Changing a minibinder against a MarR family regulator

The target is a MarR family DNA-binding transcriptional regulator from Flavobacteriaceae.

Target sequence: MIIEKELKISKPLPECKRALLNLLFTGNWITDEITSVLKPFDITTQQFNVLRILKGKQGEPCSLQTIQERMINKMSNTTRLVDKLIRKNYVEREQCESNRRKVDITITEEGINMLDLINTAVDEAEMKMTDRLSPADLKELNRLLHKLRTEHYE

Starting binder, the first template: MTTAEILAEAERLIAEARELNPEKAREAERLDAARRRIVRWIERKGSTPENEKEYRYLLELLVYTAELLLQ

Computed backbone of the complex, before any changes:
């Protein structure tokens, strides 16, 4: 379905506007799909990001500051996100032995188990969202998106 | 359904997904690894009313996730 029909636009758009609107529309569609995937797991996208950050540390403790720095959305209230995950038993905190003003944040075994299930569901959804594009189509799409955002000569 | 019955259902669905195609087989193997970790976790934590509630929730999501592979 062309973007003009999706947005109920009566006149054809210049290709530059059309392309930017397509990107925005598609980004919102992707966000909505991932949000729906996470619903049965009772996890928000921001909570999902926290769990991924902690698992990427391979079980090493992580400070609230480190989590915040690695969040996709820099405006996140990391303390509140961590508190919610602690209540779900996916994350735990411990006082740092060398600095009692700092807390160490780690993912629990239950959190790892849940994240494994979520990752499977998300991977499946991503494959379905892209299944109408060939591997060659995806490669060209990635090339064009990269070109759009970056300088040609670096 | 009992814990054993839910685990058996998950195992059956994963085995079915393993036979669909190479991509599904790879995801099924990852999910089976997760199933084995969950089984070990259940064995270590033991059975209490609180633990059983958490086990049930996670196990139902394991089955749900396995069903997604078959779609």
């Amino acid at each position: 379905m062309i973007i003009e029909k999706e947005l109920k636009i009566s006149k054809p758009l210049p290709e530059c506007k059309r392309a930017l609107l397509n990107l925005l529309f598609t980004g919102n569609w992707i966000t909505d799909e991932i949000t729906s995937v996470l619903k049965p797991f009772d996890i928000t996208t921001q909570q999902f990001n926290v769990l991924r950050i902690l698992k990427g540390k391979q079980g090493e403790p992580c400070s609230l500051q480190t989590i915040q720095e690695r969040m996709i959305n820099k405006m996140s209230n990391t303390t509140r996100l961590v508190d919610k995950l602690i209540r779900k038993n996916y994350v735990e905190r411990e006082q740092c032995e060398s600095n009692r003003r700092k807390v160490d944040i780690t993912i629990t075994e239950e959190g790892i188990n849940m994240l494994d299930l979520i990752n499977t569901a998300v991977d499946e959804a991503e494959m379905k969202m892209t299944d109408r594009l060939s591997p060659a189509d995806l490669k060209e799409l990635n090339r064009l998106l990269h070109k759009l955002r970056t300088e040609h000569y670096e | 359904m009992t814990t054993a019955e839910i685990l058996a259902e998950a195992e059956r669905l994963i085995a079915e997904a393993r036979e669909l195609n190479p991509e599904k087989a790879r995801e099924a193997e990852r999910l089976d690894a997760a199933r084995r970790r969950i089984v070990r976790w259940i064995e270590r934590k033991g059975s209490t009313p609180e633990n059983e509630k958490e086990y049930r929730y996670l196990l139902e999501l394991l089955v749900y996730t396995a069903e997604l592979l078959l779609q």

All structures and outcomes here come from computational predictions of the binding interface, not from measurements.

Would you expect p.Pro49Glu with p.Leu62Met to loosen the binder's hold, given that Pro49 has no steady target contact and Leu62 rests on target Leu117?

Yes, the predicted hold loosens, and the template stays. Glu49 finds no steady partner and Met62 still meets Leu117, but binder Leu31 loses target Thr120. Flexible methionine may fit less snugly, though either change could be responsible.

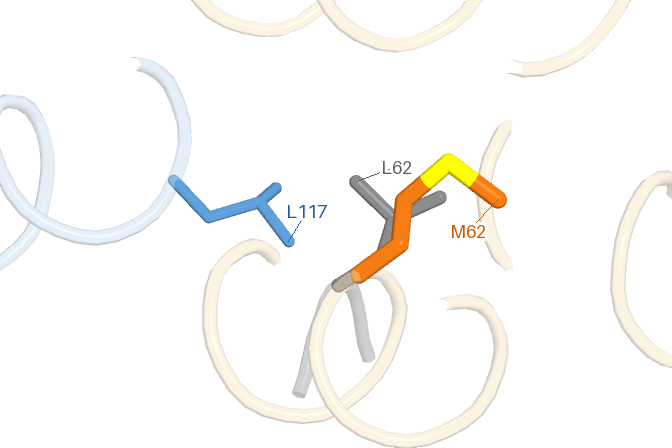
p.Leu62Met beside target Leu117, with the old side chain gray, the new one orange and target residues blue. Only one of the repeated predictions is pictured each time, with dashes for its possible hydrogen bonds; some don't hold up in repeat predictions, and the text doesn't count them.

Binder Tyr57 hydrogen-bonds to the backbone of target Pro40 and Phe41 and touches Met114, while binder Leu61 lies against all three. What's the binding verdict on p.Tyr57Gln with p.Leu61Glu?

Unfavorable: predicted binding is far weaker, and neither change is kept. The binder cannot be placed reliably. A charge pressed against hydrophobic residues is a plausible cause, as is the missing aromatic ring.

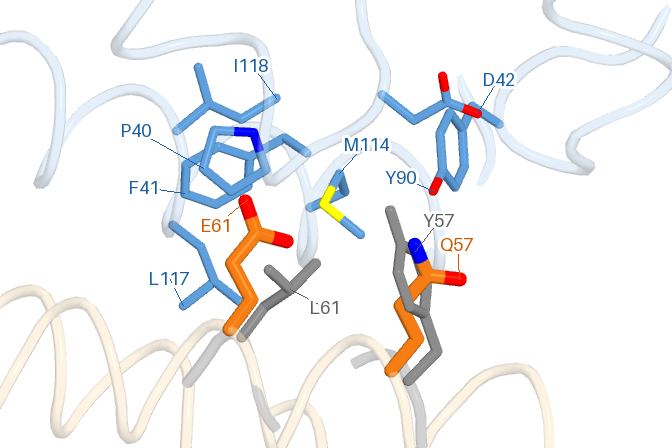
p.Tyr57Gln and p.Leu61Glu overlaid on the template's pose, near target Pro40, Phe41 and Met114.

Is p.Lys24Arg with p.Ala34Leu expected to enhance or reduce affinity, when Lys24 forms a salt bridge with target Glu124 and Ala34 touches target Asp116?

It is expected to do neither, so the template stands. Arg24 keeps the bridge, Leu34 adds target Leu117, and binder Arg37 gains a hydrogen bond to target Asn113. Binder Glu27 also escapes the like charge of target Asp123. However, binder Leu31 and Leu58 lose target Thr120 and Asn113, respectively, so gains and losses may cancel.

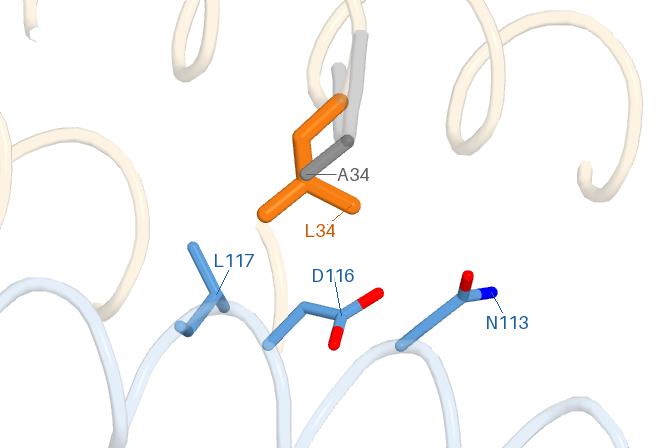
p.Ala34Leu with target Asn113, Asp116 and Leu117.

Is binding preserved with p.Leu68Ala, which shortens a side chain resting on target Ala121?

No, it is predicted to fall sharply, and Leu68 stays. No dependable bound arrangement emerges. Because target Ala121 is so small, the binder probably needs leucine's reach to make hydrophobic contact here.

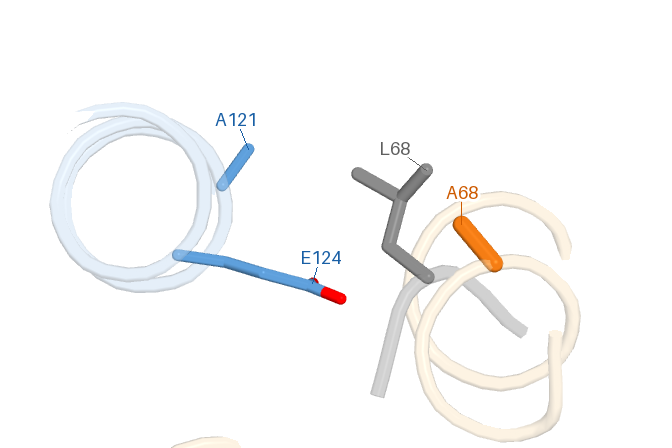
p.Leu68Ala with target Ala121 and Glu124.

Binder Glu27 sits near the like-charged target Asp123, and binder Arg37 forms a salt bridge with target Asp116. Would you expect p.Glu27Ile with p.Arg37Leu to loosen the hold?

Yes, the modelled hold loosens greatly, and both changes are dropped. The binder's position is too uncertain to read contacts from. Losing the salt bridge may outweigh any relief from repulsion, but neither change is tested alone.

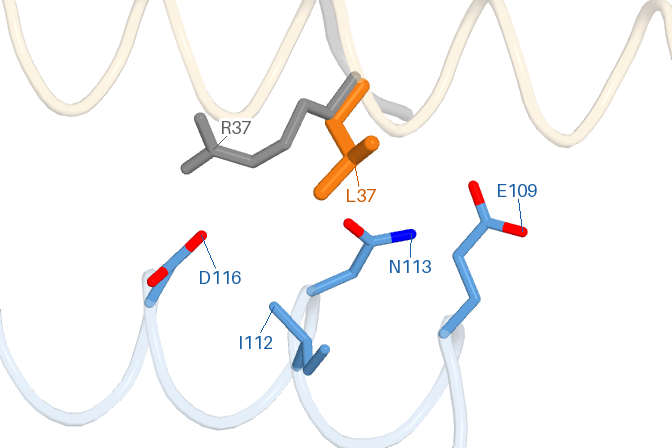
p.Arg37Leu overlaid on the template's pose, near target Asn113 and Asp116.

What's the binding verdict on p.Leu58Phe, where the leucine nestles against target Asn113, Met114 and Leu117?

Favorable: predicted binding is stronger, and this design becomes the template. Phe58 keeps Asn113 and Met114 and trades Leu117 for target Glu110, while binder Thr65 picks up target Ala121. The broad ring probably covers this stretch of target helix better than leucine does.

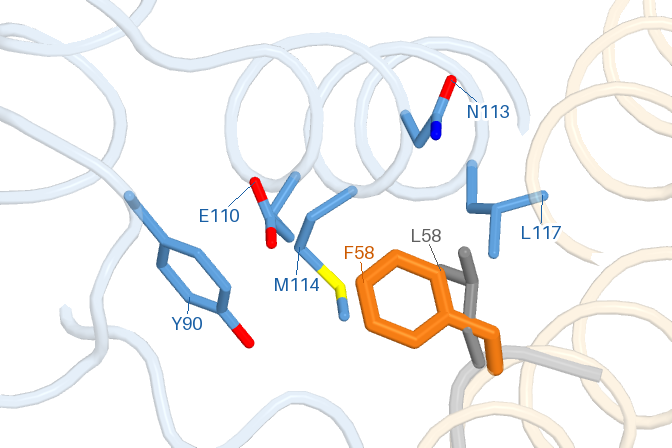
p.Leu58Phe among target Glu110, Asn113, Met114 and Leu117.

Binder Glu27 still faces target Asp123, while binder Tyr57 hydrogen-bonds to the backbone of target Phe41 and touches Met114. Is p.Glu27Leu with p.Tyr57Lys expected to be affinity-enhancing or affinity-reducing?

It is expected to be enhancing, and both changes enter the template. Leu27 lies against target Asp123, Glu124 and Met127, and Lys57 swaps the tyrosine's contacts for a hydrogen bond to target Tyr90. Binder Gln71 loses its hydrogen bond to target Lys128. Removing a negative charge beside an acidic patch may help, though the credit cannot be divided.

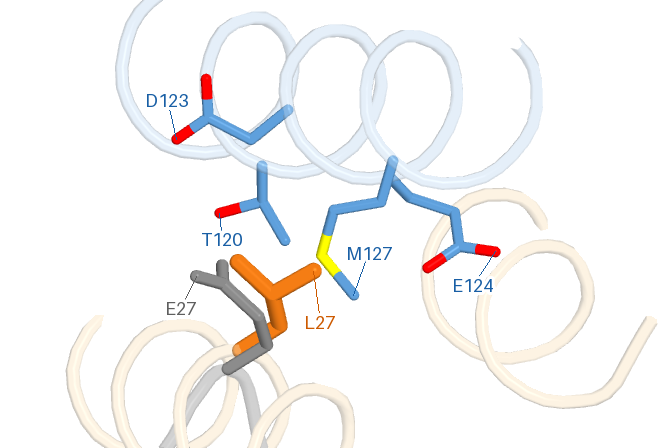
p.Glu27Leu with target Asp123, Glu124 and Met127.

Is binding preserved with p.Leu61Ile, at the position touching target Pro40, Phe41 and Met114?

No, computed binding is reduced, so the template keeps leucine. Ile61 holds Phe41 and Met114 but exchanges Pro40 for target Leu117, and binder Ile38 loses target Asn113. Isoleucine branches next to the backbone, which may be awkward where the helices come close.

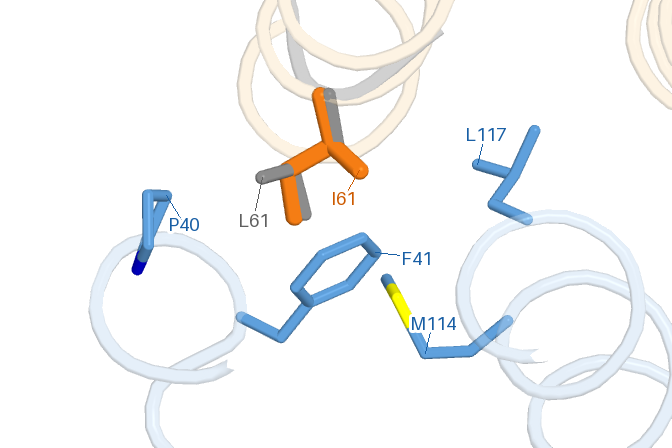
p.Leu61Ile among target Pro40, Phe41, Met114 and Leu117.

Would you expect p.Leu27Ala to loosen the hold, given the leucine's contacts with target Asp123, Glu124 and Met127?

No, the predicted hold is about the same, and the template retains Leu27. Ala27 has no steady contact, and binder Arg30 loses its salt bridge to target Asp123. Leucine's packing thus seems to add little, and the earlier gain may owe more to removing glutamate or introducing Lys57.

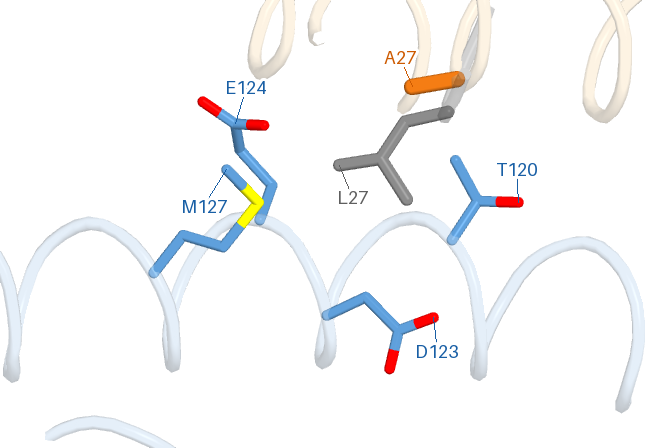
p.Leu27Ala with target Asp123, Glu124 and Met127.

Binder Phe58 covers target Glu110, Asn113 and Met114, and binder Leu61 meets target Pro40, Phe41 and Met114. What's the verdict on p.Phe58His with p.Leu61Ile?

Unfavorable: modelled binding is far weaker, and the design is set aside. His58 keeps the same neighbors and adds a hydrogen bond to the Glu110 backbone. Ile61 again shifts from Pro40 to target Leu117, and binder Tyr64 loses its hydrogen bond to the backbone of target Val37. The drop exceeds that for isoleucine alone, suggesting that a smaller, more polar ring replaces phenylalanine poorly.

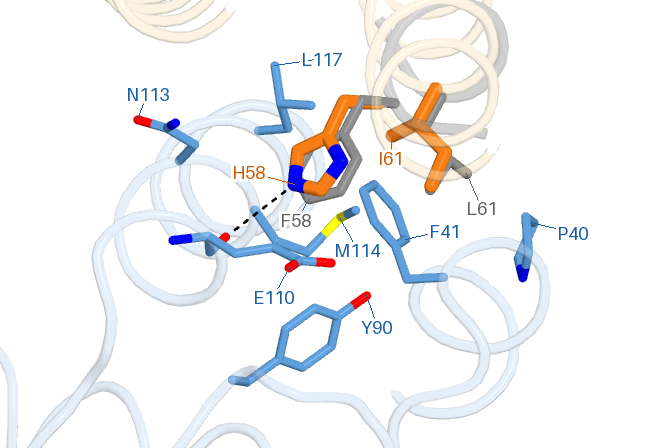
p.Phe58His and p.Leu61Ile with target Phe41, Glu110, Asn113 and Met114.

Binder Arg30 forms a salt bridge with target Asp123, and binder Leu61 still contacts target Pro40, Phe41 and Met114. Should p.Arg30Gln with p.Leu61Ala enhance or reduce affinity?

The pair is predicted to enhance it, and both changes join the template. Gln30 hydrogen-bonds to target Thr120 and Asp123, Ala61 retains Phe41 and Met114, and binder Lys24 gains target Met127. Small, helix-friendly alanine may ease the fit while glutamine links polar neighbors, but their contributions are not separated.

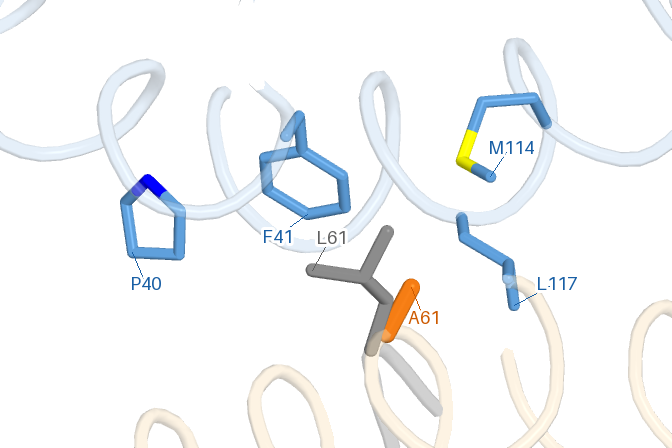
p.Leu61Ala among target Pro40, Phe41, Met114 and Leu117.

Binder Arg37 touches target Asn113 and pairs with Asp116, while binder Phe58 spans target Glu110, Asn113 and Met114. Is binding preserved with p.Arg37Thr and p.Phe58His?

No, it is greatly reduced in the prediction, leaving the template as it is. There is no trustworthy model of the complex. Threonine cannot supply the salt bridge and histidine is less hydrophobic than phenylalanine, so both may cost something.

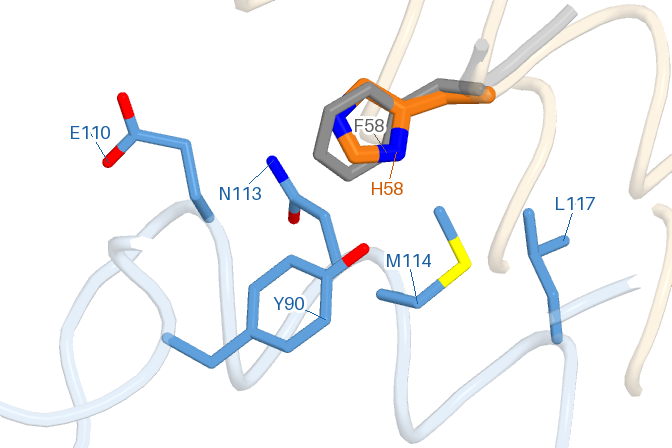
p.Phe58His overlaid on the template's pose, near target Glu110, Asn113 and Met114.

Would you expect p.Gln30Arg with p.Ala61Pro to loosen the hold, when Gln30 hydrogen-bonds to target Thr120 and Asp123 and Ala61 touches target Phe41 and Met114?

Yes, the computed hold loosens, and neither change is kept. Arg30 regains the Asp123 salt bridge without bonding to Thr120, and Pro61 touches only Phe41. Binder Lys24 and Trp41 lose target Met127 and Glu109, respectively. Proline may distort the binder helix, though the return to arginine could also matter.

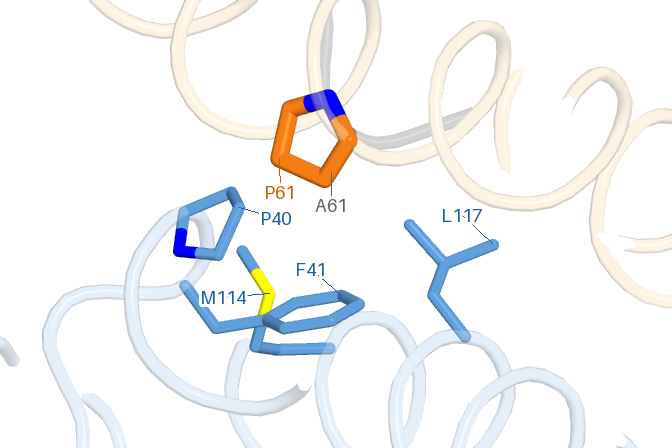
p.Ala61Pro with target Phe41 and Met114.

What's the binding verdict on p.Phe58Lys with p.Leu69Tyr, replacing the ring on target Glu110, Asn113 and Met114 and a leucine on target Glu124?

Unfavorable: predicted binding is much weaker, and the template stands. The binder sits differently, with Lys58 hydrogen-bonding to target Thr120 and Tyr69 just grazing target Met114. A charge in place of the ring may remove an anchor, and the bulkier tyrosine may contribute to the shift.

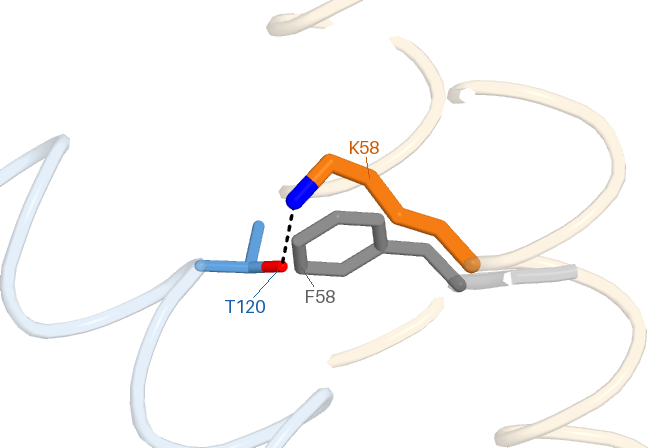
p.Phe58Lys near target Thr120, with the template overlaid on the new pose.

Is p.Ala61Ile with p.Leu62Trp expected to enhance or reduce affinity, when Ala61 meets target Phe41 and Met114 and Leu62 meets target Leu117?

It is expected to reduce it greatly, so both changes are discarded. The new residues keep the same partners and binder Leu69 gains target Ala121. However, binder Glu23 and Lys24 lose target Met127, and the Lys24 salt bridge to target Glu124 breaks. Added central bulk may lever that end of the interface apart.

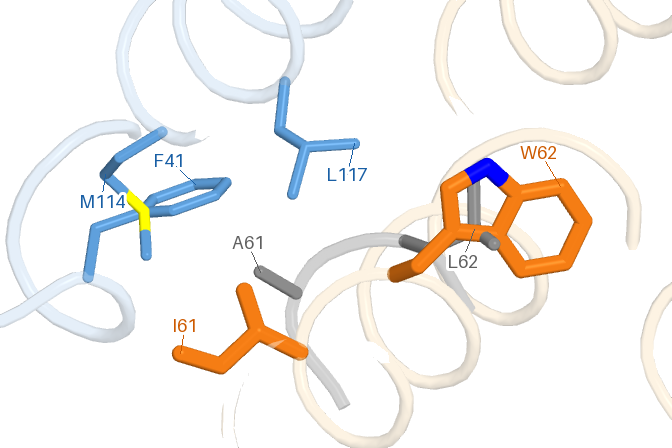
p.Ala61Ile and p.Leu62Trp with target Phe41, Met114 and Leu117.

Binder Phe58 lies over target Glu110, Asn113 and Met114, with binder Ala61 against target Phe41 and Met114. Is binding preserved with p.Phe58Gln and p.Ala61Leu?

No, predicted binding drops steeply, and the template is unchanged. The binder finds no convincing placement. Earlier templates tolerate Leu61, so losing the ring is the likelier cause, although this design does not isolate it.

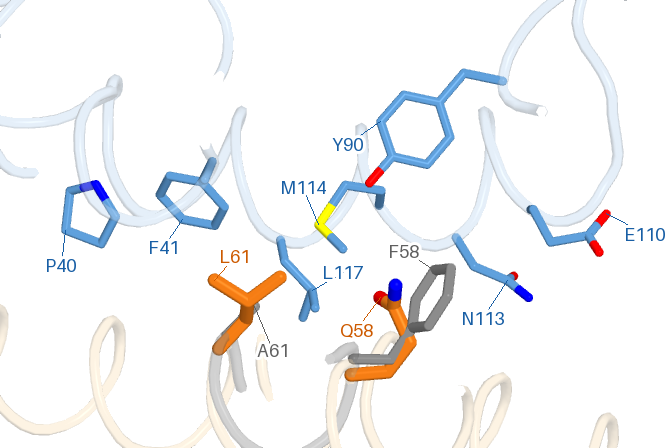
p.Phe58Gln and p.Ala61Leu overlaid on the template's pose, near target Phe41, Glu110, Asn113 and Met114.

Which design comes out best overall? The one carrying p.Glu27Leu, p.Arg30Gln, p.Tyr57Lys, p.Leu58Phe and p.Leu61Ala. It is predicted to bind far better than the start, with a confidently modelled interface.

Final sequence: MTTAEILAEAERLIAEARELNPEKARLAEQLDAARRRIVRWIERKGSTPENEKEYRKFLEALVYTAELLLQ

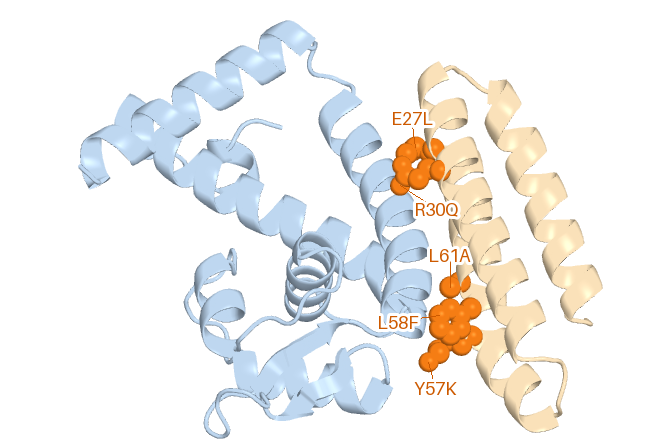
The final complex, with the target pale blue, the binder pale orange and side chains that differ from the start as orange spheres.

What does this target want from a binder? The predictions favor a hydrophobic center, most clearly phenylalanine at binder position 58, over target Glu110, Asn113 and Met114, and leucine at 68, against target Ala121. Binder Ile38 and Leu62 cover target Leu117, and binder Tyr64 covers target Pro40 and Phe41. Small Ala61 is favored together with hydrogen-bonding Gln30, as is an uncharged residue at 27 together with Lys57, which ends up against target Met114. Around this center, binder Lys24, Arg37 and Arg44 offer positive charges to target Glu124, Asp116 and Glu109, respectively.

The predictions disfavor alanine at binder position 68 and isoleucine at 61. Less directly, paired changes argue against polar or charged residues at 58, glutamate or proline at 61, extra bulk across 61 and 62, and giving up Arg37.